Designing a nanobody against a Micrococcales DUF1801 protein

The target was a DUF1801 domain-containing protein from Micrococcales, and the sequence used may represent just one domain of it. The binding site lay mainly on helices and adjoining loops, with strands at its edge, and mixed nonpolar surface with charged side chains.

Target sequence: MTLHLPPEIAERIETVTHAGRRADALTLIEMLREITGVEPTLWKGIIGFGEYHYRYASGHSGTAPAAGFAPRAGASVIYLPDGIDTYAAELAGLGPHKTGVGCLYIARLDRTNLSVLEDILARSFAAVTAGTFTQRARESSGTSGRPPLDPPAPPAR

Starting nanobody: EVQLVESGGGLVQAGGSLRLSCAASGFTISYYFMGWYRQAPGKQRVVVASILNRDKIVYANSVKGRFTISRDNAKNTVYLQMNSLKPEDTAVYYCARMDKSGNHLEFSWGQGTQVTVSS

Co-folded model of the target and the binder:
Amino acid sequence: MTLHLPPEIAERIETVTHAGRRADALTLIEMLREITGVEPTLWKGIIGFGEYHYRYASGHSGTAPAAGFAPRAGASVIYLPDGIDTYAAELAGLGPHKTGVGCLYIARLDRTNLSVLEDILARSFAAVTAGTFTQRARESSGTSGRPPLDPPAPPAR
Amino acid sequence: EVQLVESGGGLVQAGGSLRLSCAASGFTISYYFMGWYRQAPGKQRVVVASILNRDKIVYANSVKGRFTISRDNAKNTVYLQMNSLKPEDTAVYYCARMDKSGNHLEFSWGQGTQVTVSS
Repeated sequence: MTLHLPPEIAERIETVTHAGRRADALTLIEMLREITGVEPTLWKGIIGFGEYHYRYASGHSGTAPAAGFAPRAGASVIYLPDGIDTYAAELAGLGPHKTGVGCLYIARLDRTNLSVLEDILARSFAAVTAGTFTQRARESSGTSGRPPLDPPAPPAR
Repeated sequence: EVQLVESGGGLVQAGGSLRLSCAASGFTISYYFMGWYRQAPGKQRVVVASILNRDKIVYANSVKGRFTISRDNAKNTVYLQMNSLKPEDTAVYYCARMDKSGNHLEFSWGQGTQVTVSS
């Protein structure tokens, strides 16, 4: 069976002009489909899988994709809402990458240990989907060139 | 009717072992993602171990090497073997089924079983 993408996801992939980044996006979509069992949806440029609820101590709450990534010019930005520090030991075996508080930057998957990446993504998905999540990782100050750690609002219906 | 019934909890000294069971009815466990979650008093519910697609097993870092999730499809039962227990493992342990119909994620939960680890 040929890979079938929801129309809005196919359109998002069309905006990725770098052939390597586009191939990596397709690899990440298949990996996250296998992990989550759900189809991707678009969250303001983030290709997301499932959703979770969060509530901060302030009382502010919302929903965000339970797993997801955004293809960017310099890297694939992979979101880990439970925070990067959780995965410090696994990151040692991942291959070249950069990190933010709640995200992982990978320039090319062909240099990445995909088994390690899959383990990280599966654990993060399981951790954030167990009900209301109160300790979202967030960017505390400007790391130049890094996207915000808080995911955008859910897509409109 | 989907039901998940946890058993096997109790009071145990640090260093001890317990085996939790989750008897499922109303569905076939091999068709769903199944997991063990725990909730300590005043804390949020967090994942302990999960069996995901194609029997991929994941563990929380705090339990890796000490806990083992497994299932017996003939008995429609999921297990959590807990070895080398620590006081910080004290929590109510919940069995969960994750329903992945369509693009929505829903959980079915058991009532939970208390695990108390004394120092």

Residues are numbered sequentially along each chain, without an antibody numbering scheme. At the start, the nanobody's CDR2 loop met target Glu34, Glu118, Ala122 and Arg123. Its CDR3 loop lay around target Gly37, Val38, Gly50 and Phe125, while CDR1 reached Ile35 and Thr36, and framework residues covered Ala127 and Ala130.

None of these nanobodies was made or assayed; all structures and outcomes are computed predictions. Every replacement was in the nanobody, and each variant was built on and compared with the best design so far, called the reference.

1. The p.Lys100Pro/p.His104Ser variant ranked worse than the starting design. In CDR3, Lys100 had rested against target Gly37 and Val38, while His104 had no stable partner. The variant could not be placed reliably on the target. Proline may have constrained the loop, but its effect was not separated from that of the serine.

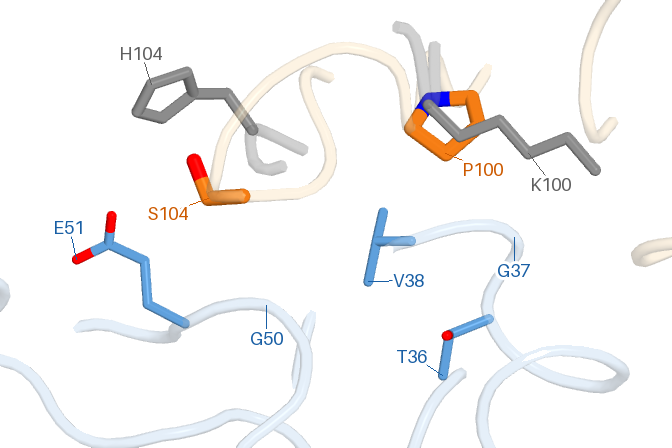
The p.Lys100Pro/p.His104Ser replacements near target Gly37, Val38 and Glu51, with old side chains gray, new ones orange and target residues blue. In every panel, a dashed line is a polar contact in that particular model; the text follows the consensus of the predictions, so the two can differ.

2. On its own, p.Lys100Ser was predicted to be deleterious. No dependable binding arrangement emerged. Lysine offers a long hydrocarbon stem as well as a charge, and serine was probably too short to cover target Gly37 and Val38 in its place.

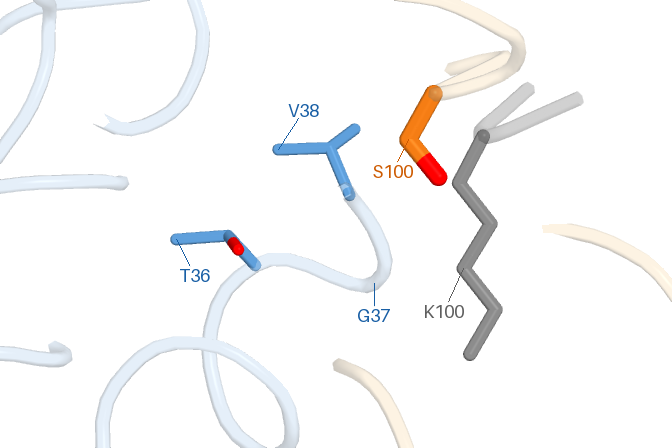
The p.Lys100Ser replacement beside target Thr36, Gly37 and Val38.

3. Combining p.Tyr59Trp/p.Met98Ser gave a worse ranking. Tyr59 in CDR2 had hydrogen-bonded through its backbone to target Arg123, and Met98 in CDR3 had leaned on target Phe125. The new complex was uncertain. A small polar serine may have suited that aromatic ring poorly, although the bulkier tryptophan could also have been responsible.

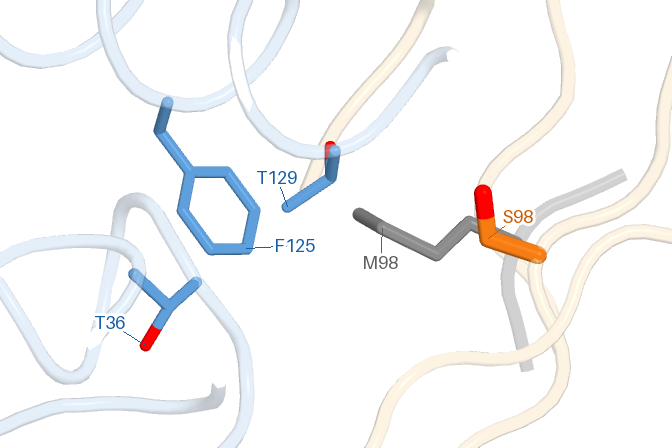
The p.Met98Ser replacement with target Thr36, Phe125 and Thr129.

4. The pair p.Ser50Gly/p.Leu105Val was predicted to be harmful. The nanobody's Ser50 had only grazed target Ala126, whereas Leu105 had sat against target Gly50 and Phe125. Added flexibility from glycine or the shorter reach of valine might explain the result, but the variant's placement was too doubtful to tell.

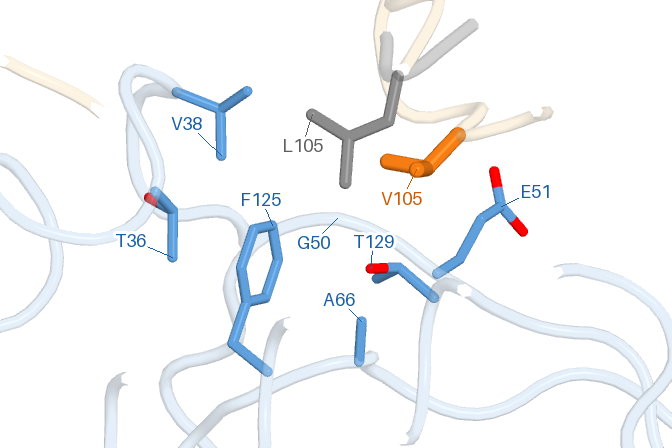
The p.Leu105Val replacement among target Val38, Gly50, Phe125 and Thr129.

5. With p.Leu52Phe/p.Asn103Ser, the design ranked worse. Leu52 in CDR2 had contacted target Ala122, and Asn103 in CDR3 had brushed target Glu39, Thr41 and Gly50. The variant had no well-defined position on the target. Its larger ring may have fitted badly against the helix, though either replacement could have contributed.

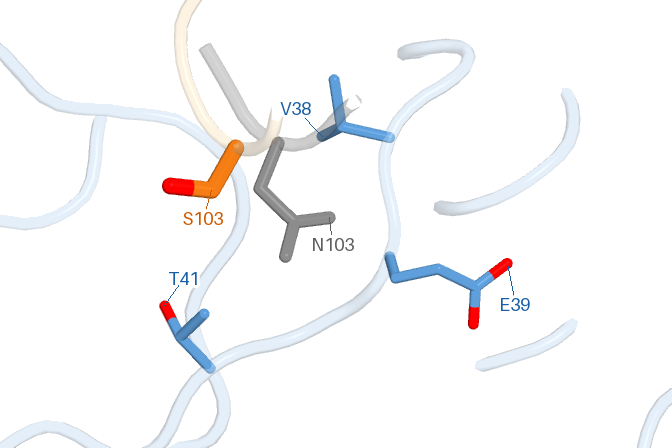
The p.Asn103Ser replacement near target Val38, Glu39 and Thr41.

6. The p.Met98Leu replacement was predicted to be beneficial, and this variant became the reference. Methionine and leucine both lay against target Phe125, so the contacts alone did not explain the gain. Leucine may have supplied similar nonpolar surface with less flexibility to lose on binding.

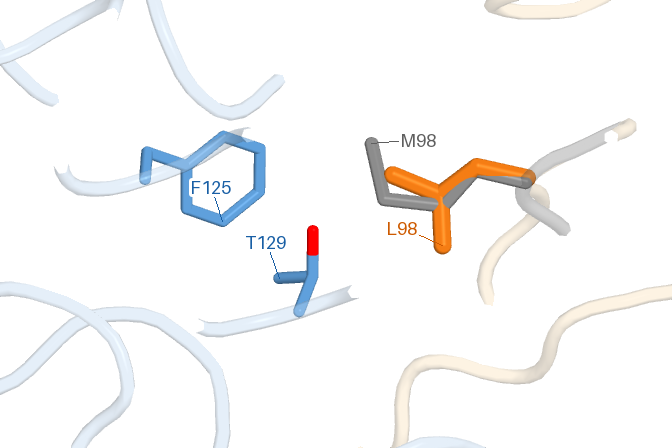
An overlay of p.Met98Leu beside target Phe125 and Thr129.

7. The p.Asn103Gln/p.Leu105His variant ranked far better, and both replacements joined Leu98 in the reference. Asn103 had been resting on target Thr41, but Gln103 only skimmed target Arg157. His105 kept no steady contact, giving up those of leucine with target Gly50 and Phe125. Meanwhile the nanobody shifted: its framework Gln44 gained packing and a hydrogen bond with target Gln135, and its Asn53 met target Gly37. It lost the salt bridge from Lys56 to target Asp119, along with contacts from Val58 to target Ala122 and from Leu98 to target Phe125. The benefit plausibly came from this repositioning, and neither replacement could be credited alone.

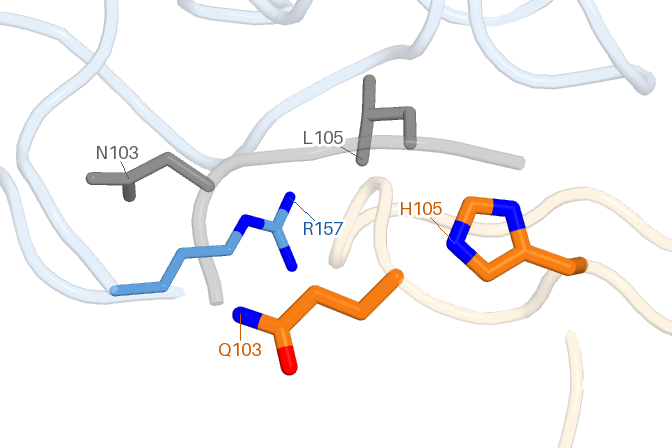
An overlay of p.Asn103Gln/p.Leu105His with target Arg157.

8. Together, p.Asp99Tyr/p.Gly102Asn were predicted to be strongly deleterious. In the reference, Asp99 and Gly102 formed backbone-to-backbone hydrogen bonds with target Thr129 and Glu51, respectively. The variant yielded no trustworthy complex. Such bonds depend on loop shape, which a bulky ring or the loss of glycine could have disturbed.

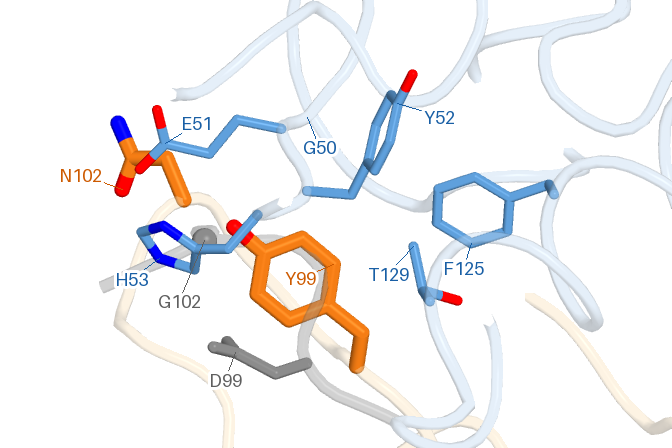
The p.Asp99Tyr/p.Gly102Asn replacements near target Glu51, Tyr52, His53 and Thr129.

9. Taken alone, p.Leu52Phe ranked far worse. Leucine had nestled against target Ala122 and Phe125; phenylalanine touched Ile35 and Ala122 as the nanobody moved. Lys56 regained its salt bridge to target Asp119, Leu98 returned to target Phe125, and His104 hydrogen-bonded to target Glu51. However, Phe33 left target Thr36 and Gln44 left target Gln135. The ring seemed too bulky to preserve the reference fit.

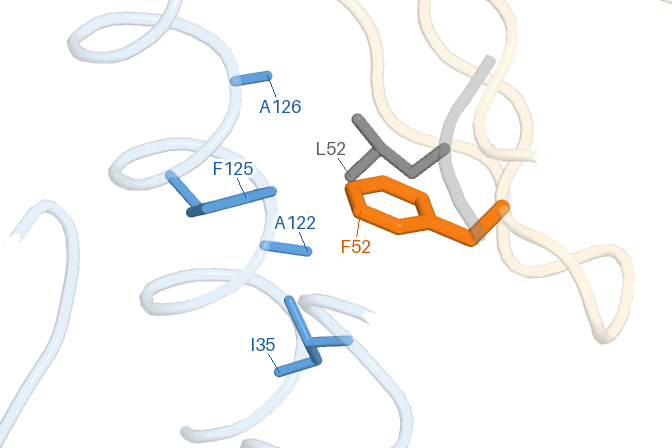
The p.Leu52Phe replacement among target Ile35, Ala122, Phe125 and Ala126.

10. The p.Val58Thr replacement was predicted to be very harmful. Val58 in CDR2 had lain against target Arg123, and the variant could not be positioned with confidence. Threonine has nearly the shape of valine but trades a methyl for a hydroxyl, suggesting that nonpolar contact mattered here, perhaps with the arginine's hydrocarbon stem.

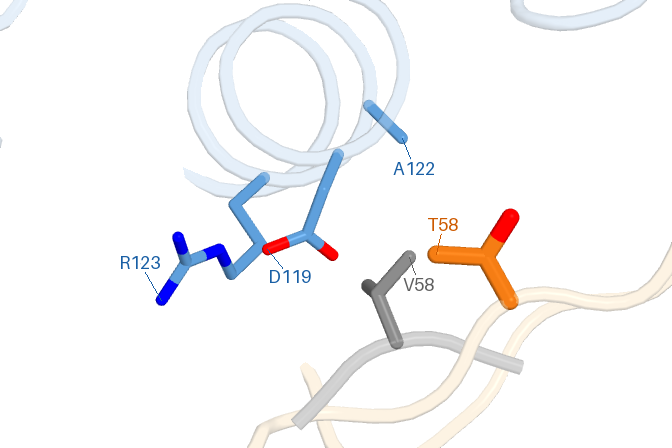
The p.Val58Thr replacement beside target Asp119, Ala122 and Arg123.

11. After p.Gly102Tyr, the ranking was far worse. Tyrosine reached target Thr41, but the backbone bond to target Glu51 disappeared and the nanobody shifted. Despite new contacts, including Val58 with target Ala122, framework Tyr37 and Gln44 lost their hydrogen bonds to the target's Ala126 backbone and Gln135. Glycine's small size probably allowed CDR3 to approach the target strand closely.

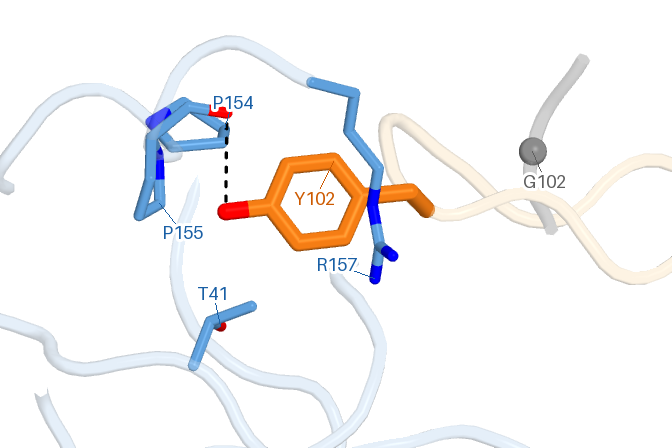
An overlay of p.Gly102Tyr with target Thr41, Pro154, Pro155 and Arg157.

12. The p.Lys100Val variant ranked far worse. In this reference, Lys100 hydrogen-bonded to the backbone of target Thr36, lay along target Val38 and Phe125, and paired its own backbone with that of target Glu51. No reliable arrangement was found with valine, which likely lacked the reach and polar tip for this role.

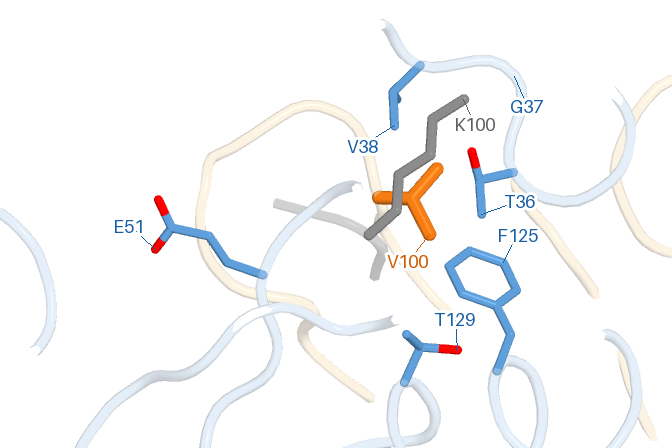
An overlay of p.Lys100Val near target Thr36, Val38, Glu51 and Phe125.

13. A strongly deleterious effect was predicted for p.Phe107Leu. Phe107 in CDR3 had made only glancing contact with target Gly131, whereas leucine settled against target Ala130. The nanobody moved, bringing Val58 to target Ala122 and Asn61 to target Arg123, but breaking the bonds from Tyr37 to target Ala126 and from Gln44 to target Gln135. The ring may have mattered indirectly, by supporting the shape of CDR3.

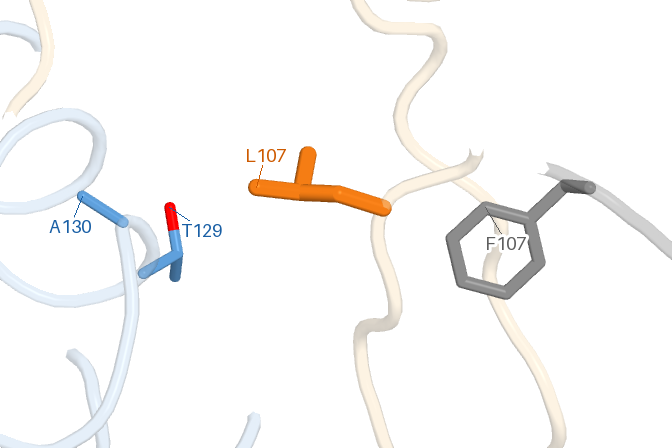
An overlay of p.Phe107Leu beside target Thr129 and Ala130.

14. Introducing p.Asn53Arg made the design rank far worse. Asn53 in CDR2 had hydrogen-bonded to the backbone of target Glu34 and sat against target Gly37. With arginine the binding geometry was unresolved, possibly because a long, charged side chain could not fit so near the target backbone.

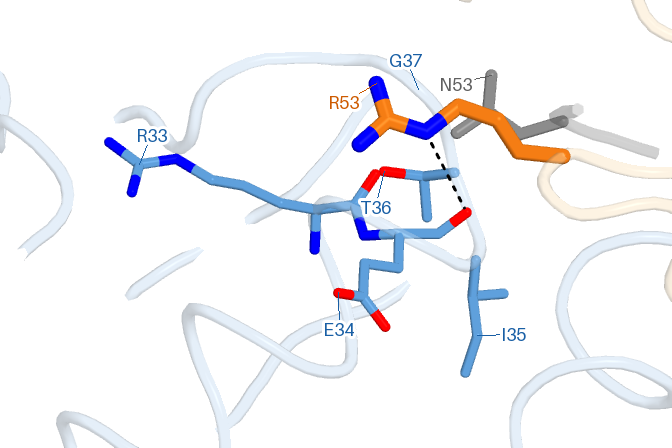
The p.Asn53Arg replacement near target Arg33, Glu34 and Gly37.

15. At the same position, p.Asn53Leu was predicted to be very harmful. It produced no convincing complex. Leucine is close to asparagine in size, but its side chain cannot hydrogen-bond to target Glu34. Together with the arginine result, this suggested a need for both compactness and polarity.

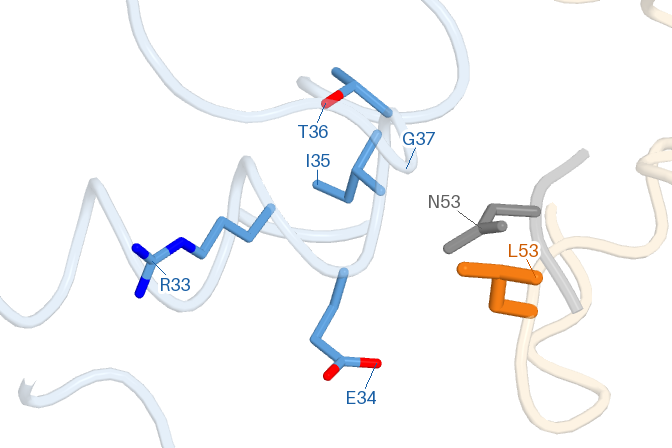
The p.Asn53Leu replacement beside target Glu34, Ile35, Thr36 and Gly37.

16. The p.Lys100Tyr variant ranked far worse than the reference. Its placement was uncertain, so new contacts could not be assigned. A rigid ring probably could not follow lysine's path past target Val38 and Phe125 to the Thr36 backbone. As with the shorter replacements, the result pointed to a long, flexible side chain with a polar end.

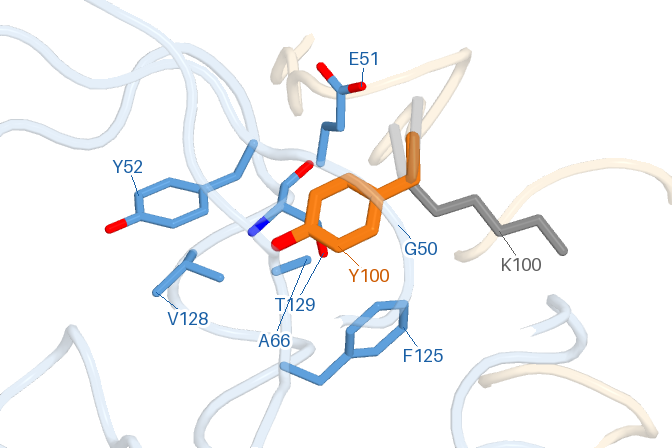
An overlay of p.Lys100Tyr among target Gly50, Glu51, Phe125 and Thr129.

The best design overall was variant 7, carrying p.Met98Leu/p.Asn103Gln/p.Leu105His. It ranked far better than the start, and its interface was predicted with confidence.

Final nanobody: EVQLVESGGGLVQAGGSLRLSCAASGFTISYYFMGWYRQAPGKQRVVVASILNRDKIVYANSVKGRFTISRDNAKNTVYLQMNSLKPEDTAVYYCARLDKSGQHHEFSWGQGTQVTVSS

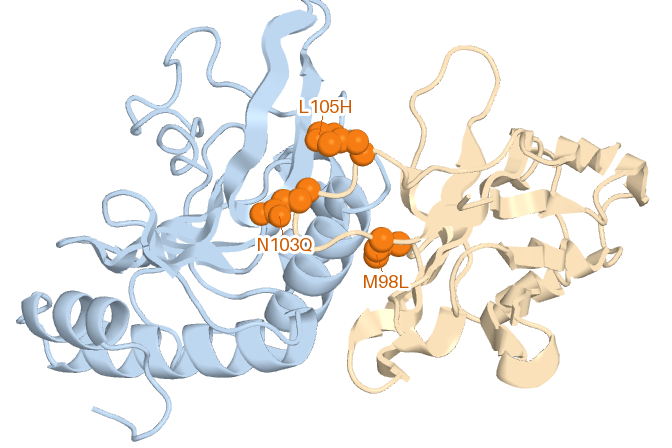
The final complex, with the target pale blue, the nanobody pale orange and side chains that differ from the start as orange spheres.

Against this target, the predictions favored a CDR3 that bonded backbone to backbone, from Asp99 to target Thr129 and from Lys100 and Gly102 to target Glu51. They preferred a long lysine at 100, glycine at 102 and a nonpolar leucine at 98, which ended up against target Ala126, Thr129 and Ala130. Gln103 and His105 were favored as a pair, and aromatic Phe107 over leucine, although all made little direct contact.

In CDR2, they favored aliphatic Leu52 against target Ala122 and Phe125, compact polar Asn53 at the target's Glu34 backbone, and nonpolar Val58 against target Arg123. Positions that were never varied also carried the modelled interface: Arg54 and Lys56 formed salt bridges with target Glu34 and Glu118, Phe33 and Val47 added packing, and framework Tyr37, Gln44 and Asn61 hydrogen-bonded to target Ala126, Gln135 and Glu90. The predictions argued against extra bulk at nanobody positions 52 and 102, a hydroxyl at 58, replacing Asn53 or Lys100, and gaining local contacts at the expense of the Tyr37 and Gln44 hydrogen bonds.